Substitutions in a nanobody designed against a DUF5615 family PIN-like protein

The target, a DUF5615 family PIN-like protein from Verrucomicrobiota, or possibly one domain of it: MKVLLDECVPRPIRTLLPSHEVSTVQQAGWGRISNGDLLLRAEERFEVFITSDKNLRYQQKLSSRRIGIIELLTTDWVILNRMSQALNDAINSLNPKNSYIEIQLPKHF

The starting nanobody, numbered sequentially along its chain: QVQLVESGGGLVQAEGSLRLSCLVSGDISGSYIMGWYRQAPGKQREFVARISSFDMEWYADSVRGRFTISKDNSKKTLYLQMGSLQPEDTAVYYCRLLPDDDYWGQGTQVTVSS

All structures and outcomes here were computed, and none came from a binding measurement.

1. The variant Y32R+S52A was disfavored by the calculation relative to the starting sequence. Ser52, in the binder's CDR2, had hydrogen-bonded to the target's Glu47, while Tyr32 in CDR1 only grazed target Lys2 and Glu47. The variant could not be placed reliably on the target. Alanine lacks the hydroxyl for that bond, and arginine may have been repelled by Lys2, so either substitution could have been responsible.

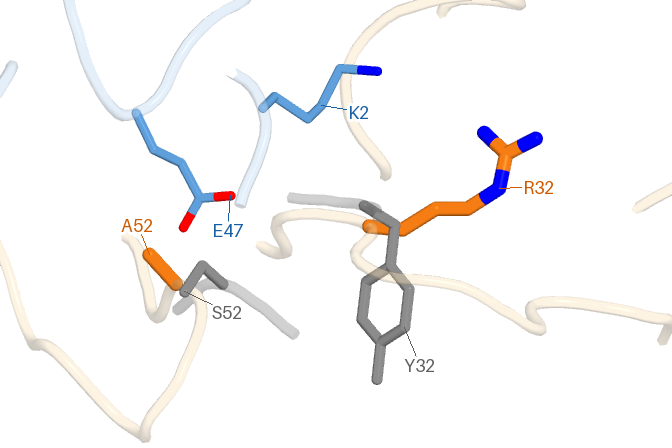
Y32R+S52A near target Lys2 and Glu47, with old side chains in gray, new ones in orange and target residues in blue. These views use one predicted model apiece and draw its polar contacts as dashes; the description keeps to bonds found in a majority of the models.

2. S31I was predicted to boost binding, and it became the parent sequence for what followed. In CDR1, Ser31 had made hydrogen bonds to the target's Met1 backbone and to Glu21. Isoleucine gave these up and lay against Met1, His20 and Glu21, while the binder's Arg96 gained a hydrogen bond to the backbone of target Glu44. Nonpolar packing seemed to be worth more here than the lost polar contacts.

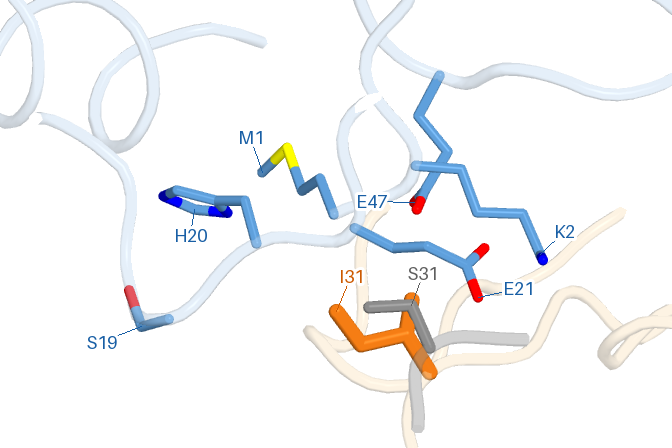
S31I with target Met1, Lys2, His20 and Glu21.

3. R50E+W58Y, both in CDR2, was expected to reduce affinity sharply. In the parent sequence, Arg50 hydrogen-bonded to the target backbone at Glu43, Phe46 and Arg66, and Trp58 rested on target Arg66, Ile67 and Pro96. No dependable binding mode emerged for the variant. Glutamate might look a better neighbor for Arg66, but it cannot donate hydrogen bonds to backbone carbonyls, and tyrosine offers less surface than tryptophan. Either loss could have mattered.

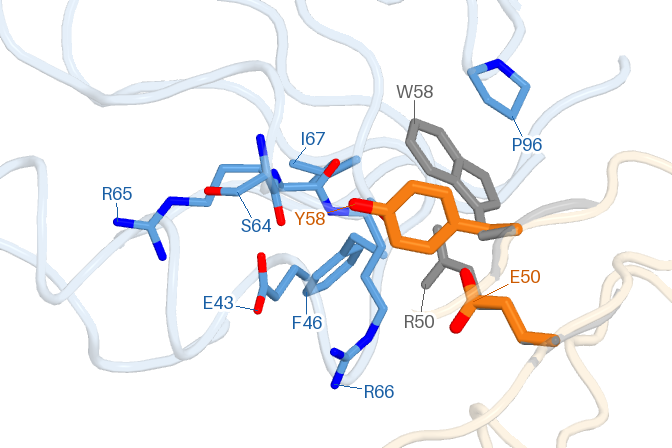
R50E+W58Y laid onto the parent's pose, with target Glu43, Phe46, Arg66, Ile67 and Pro96.

4. The calculation disfavored I31F. Phenylalanine kept the contacts that isoleucine had made with target Met1, His20 and Glu21, and reached Ser19 as well. Elsewhere, however, the binder's Arg96 lost its bond to the Glu44 backbone, and its Asp102 lost a salt bridge to target Arg45. The larger ring may have shifted the nanobody enough to loosen CDR3.

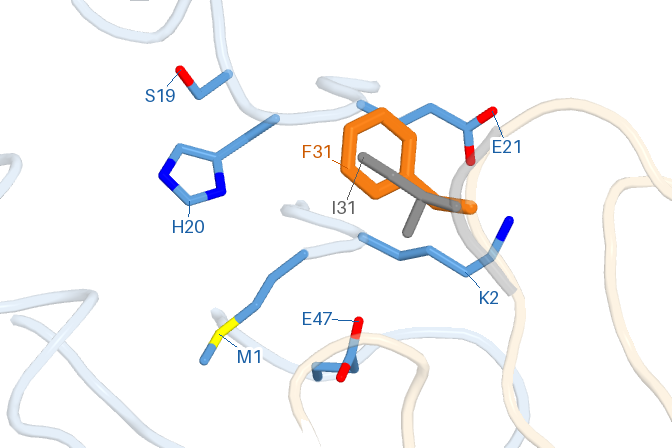
I31F with target Met1, Ser19, His20 and Glu21.

5. R50W+S52N was predicted to diminish binding greatly. The parent's Arg50 had bonded to the target backbone and its Ser52 to target Glu47, whereas the variant found no convincing position. A rigid indole probably could not reproduce arginine's spread of hydrogen bonds, and asparagine may have been too long for the serine's place. Their separate effects were unresolved.

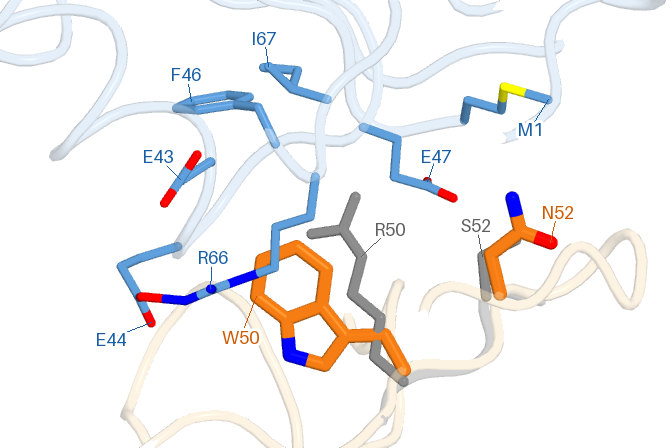
R50W+S52N laid onto the parent's pose, with target Glu43, Phe46, Glu47 and Arg66.

6. With I31Y, affinity was expected to fall steeply. Where isoleucine had fitted against target Met1, His20 and Glu21, tyrosine left the complex without a trustworthy arrangement. Taken with the phenylalanine result, this suggested that the site had limited room for an aromatic ring, and less still for one carrying a hydroxyl.

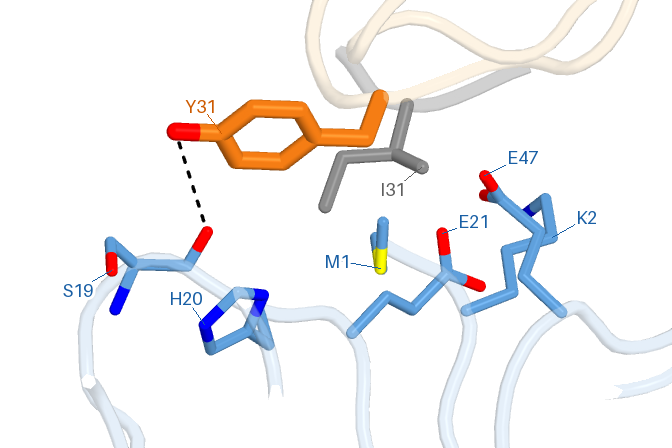
I31Y with target Met1, His20 and Glu21.

7. F54Y+E57V left predicted binding essentially unchanged, and the parent sequence was retained. In CDR2, Tyr54 leaned on the target's Met1 as phenylalanine had, and Val57, like the glutamate before it, only brushed target Pro96. Neither the added hydroxyl nor the removed charge appeared to alter the interface much.

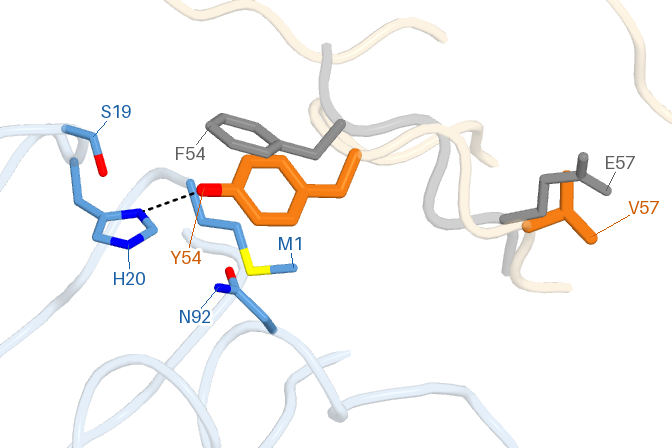
F54Y+E57V with target Met1, Ser19, His20 and Asn92.

8. M34I+E57I was strongly favored by the calculation, and both substitutions entered the parent sequence. The contacts did not explain the gain. Position 34 in CDR1 had no lasting contact with the target before or after, and position 57 stayed at the fringe of target Pro96. Isoleucine might have steadied the binding loops from within the nanobody, but neither substitution was tested alone. The preceding variant had also removed the charge at 57, with no net benefit.

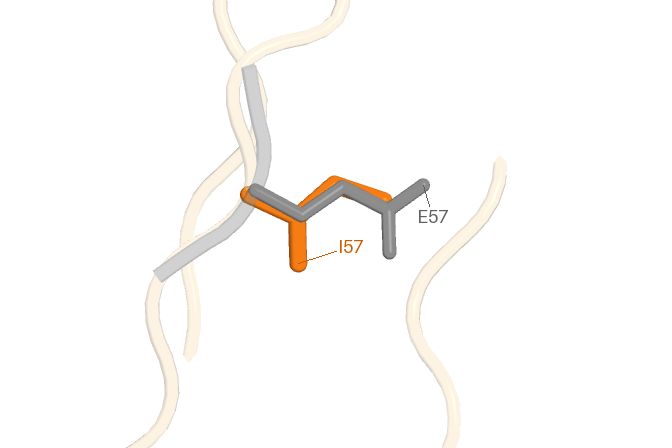
E57I, with no target residue near enough to be drawn.

9. A large drop in binding was predicted for I33D+W58T. Ile33 in CDR1 had packed against target Lys2 and Glu47, and Trp58 had covered the target from Arg65 to Ile67, along with Pro96. The variant had no well-defined placement. Aspartate would have brought a negative charge close to Glu47, and threonine would have left much of the tryptophan's patch bare, so both were plausible causes.

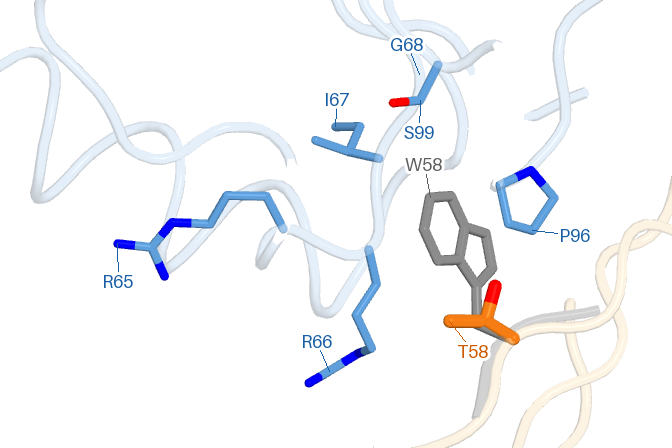
W58T laid onto the parent's pose, with target Arg65, Arg66, Ile67 and Pro96.

10. F54A+D100T was expected to enhance affinity, and it became the new parent sequence. Phe54 had touched target Met1 and His20, while alanine kept only Met1. In CDR3, Asp100 had sat near the target's similarly charged Glu21, and the neutral threonine made only glancing contact with target Lys2 and Arg45. Relief of that repulsion was a reasonable explanation, although the smaller residue at 54 may also have contributed.

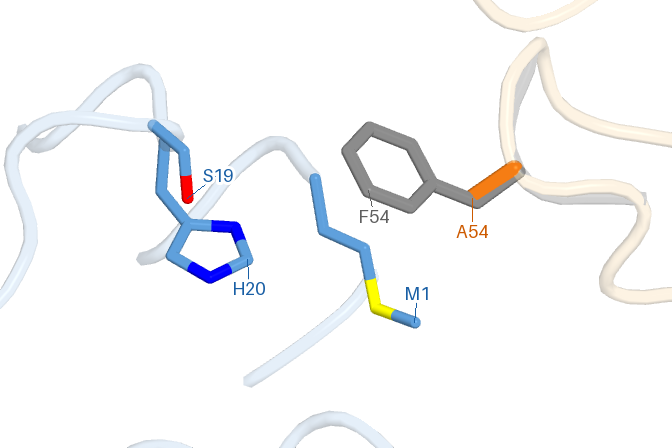
F54A with target Met1, Ser19 and His20.

11. A54K+L98F was disfavored by the calculation. Lys54 still met target Met1, and Phe98 in CDR3 added target Lys2 to the Arg45 contact that leucine had made. But the binder's Arg50 lost its bond to the Phe46 backbone, and its Asp102 lost the salt bridge to Arg45, even as its Arg96 moved away from that like charge. The ring may have crowded Arg45, though a cost from the lysine could not be excluded.

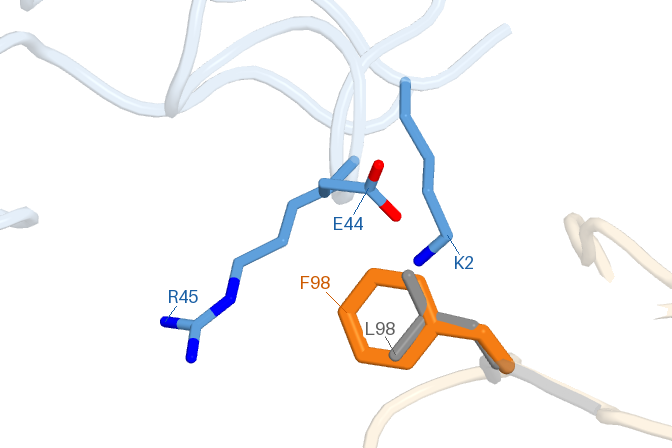
L98F with target Lys2, Glu44 and Arg45.

12. For D55N+L98V, expected affinity stayed about level, so the parent sequence stood. Position 55 in CDR2 made no persistent target contact with either side chain, and valine lay against target Arg45 as leucine had. The binder's Ile33 gained contact with target Phe46, while its Arg96 lost the bond to the Glu44 backbone. These small shifts may have offset each other.

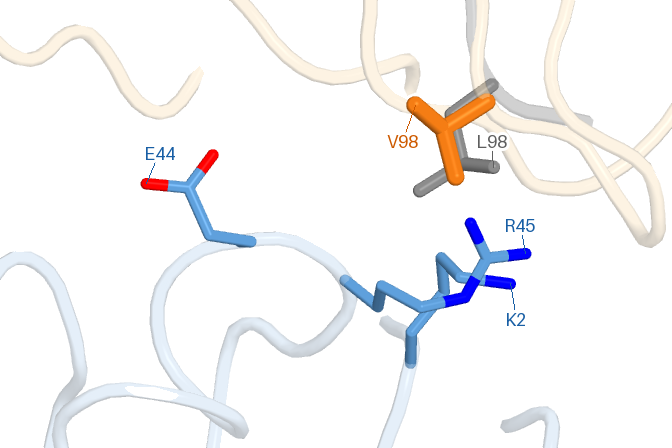
L98V with target Lys2, Glu44 and Arg45.

13. Y32E+T100Y was predicted to diminish binding severely. In the parent sequence, Tyr32 and Thr100 only skimmed target Lys2, with the threonine also just reaching Arg45, yet the variant could not be docked with confidence. Such light contacts did not account for so large an effect. Tyr32 may have supported the shape of CDR1, or a tyrosine at 100 may have been too bulky.

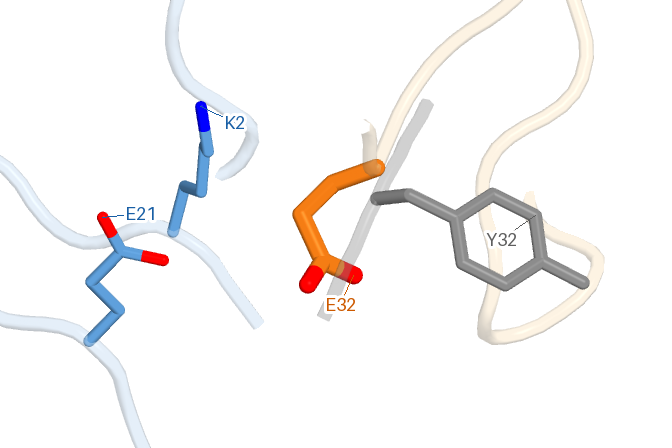
Y32E with target Lys2 and Glu21.

14. The calculation heavily disfavored I31V+W58L. Ile31 had nestled among target Met1, Lys2, His20 and Glu21, and Trp58 had lain on target Arg66, Ile67 and Pro96. The variant's placement was uncertain. Both substitutions kept a hydrophobic side chain but shrank it, suggesting that size and shape mattered at one or both sites.

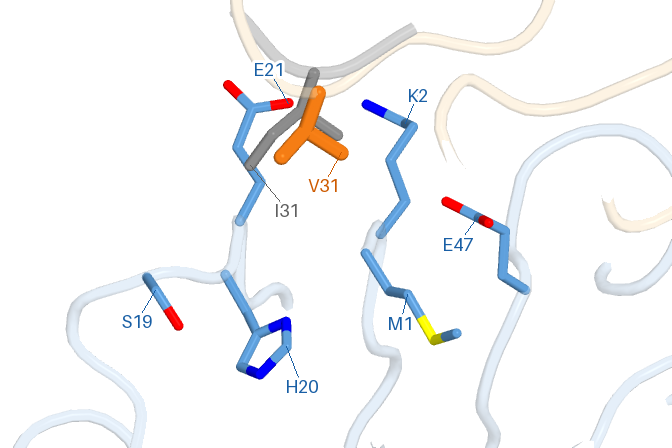
I31V with target Met1, Lys2, His20 and Glu21.

15. L98V+P99S was neither favored nor disfavored by the calculation, and it was not carried forward. Val98 maintained the contact with target Arg45. Ser99 kept the proline's hydrogen bond to target Lys2, presumably because that bond came from the binder's backbone. As in variant 12, the binder's Ile33 picked up target Phe46 and its Arg96 let go of the Glu44 backbone.

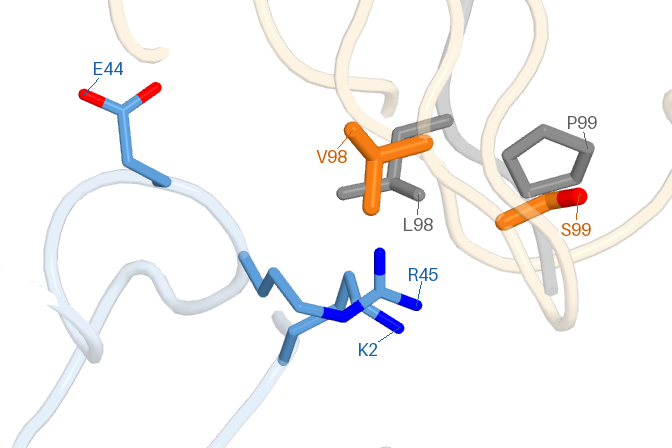
L98V+P99S with target Lys2, Glu44 and Arg45.

16. D101G made little difference to predicted binding, and the parent sequence was kept. Neither residue at this CDR3 position engaged the target consistently. The binder's Ile33 and Trp58 gained contacts with target Phe46 and Arg65, respectively, while its Arg96 lost the Glu44 backbone bond. The charge at 101 appeared dispensable.

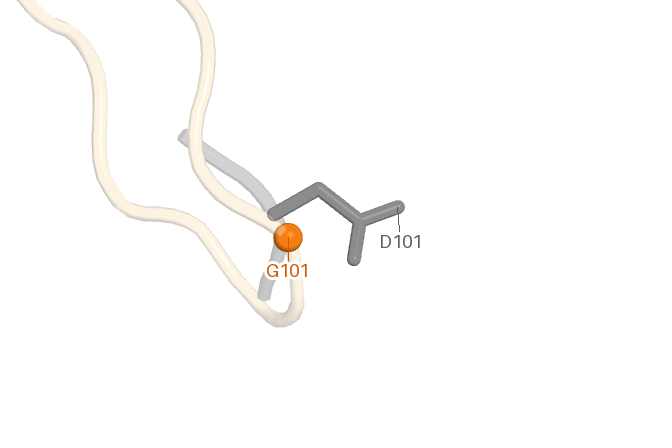
D101G, with no target residue near enough to be drawn.

17. D55N alone was expected to leave affinity much as it was, and it was not adopted. Asparagine, like aspartate, formed no stable contact with the target. Read alongside variant 12, this suggested that L98V had also been close to neutral.

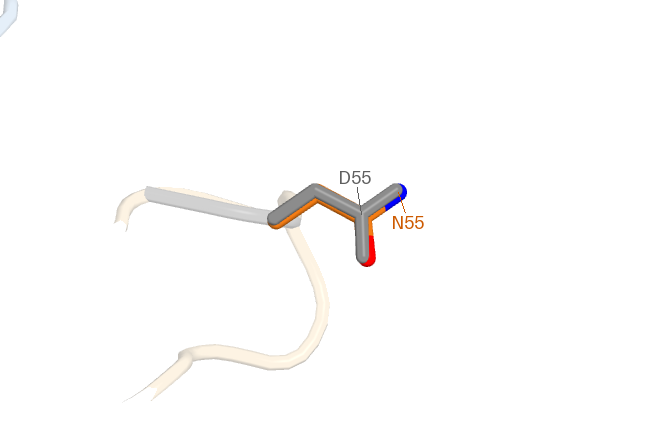
D55N, with no target residue near enough to be drawn.

The best design overall was variant 10, carrying S31I+M34I+F54A+E57I+D100T. It had a confidently modelled interface and was predicted to bind far better than the starting nanobody.

Its sequence: QVQLVESGGGLVQAEGSLRLSCLVSGDISGIYIIGWYRQAPGKQREFVARISSADMIWYADSVRGRFTISKDNSKKTLYLQMGSLQPEDTAVYYCRLLPTDDYWGQGTQVTVSS

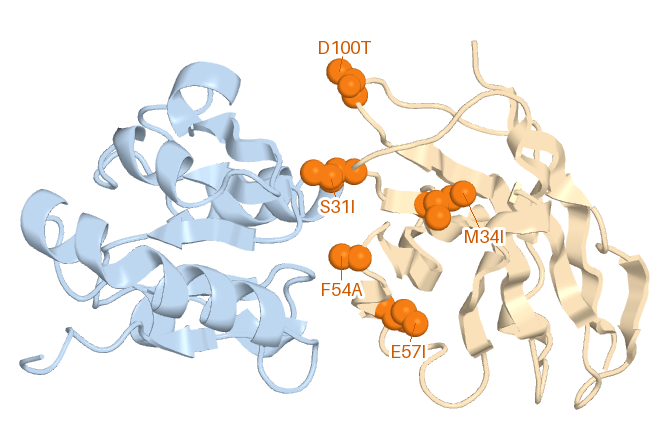
The final complex, with the target in pale blue, the binder in pale orange and side chains that differ from the start as orange spheres.

For this target, the predictions favored a medium-sized nonpolar side chain at binder position 31, against target Met1, Lys2, His20 and Glu21. Isoleucine did better there than serine or either aromatic tried. They also favored keeping the binder's Trp58 over target Arg66, Ile67 and Pro96, its Arg50 as a donor to the target backbone, its Ser52 bonded to Glu47, and its Ile33 against Lys2 and Glu47. Every variant that replaced one of these, or Tyr32, lost ground, though always with a second substitution present.

Around the target's helical Glu44 and Arg45, the favored design supplied complementary partners: Tyr37 and Arg96 for the glutamate, and Asp102 and an aliphatic residue at 98 for the arginine. The binder's Phe47 packed on target Arg66, and its Met56 on Met1 and Leu94. Isoleucines at 34 and 57 were favored as a pair, as were alanine at 54 and a neutral threonine at 100, while positions 55, 99 and 101 tolerated the changes tried. The predictions argued against aromatic bulk at 31 and, less certainly, against a ring at 98 or 100, a smaller residue at 58, and an acidic side chain near the target's Glu21 or Glu47.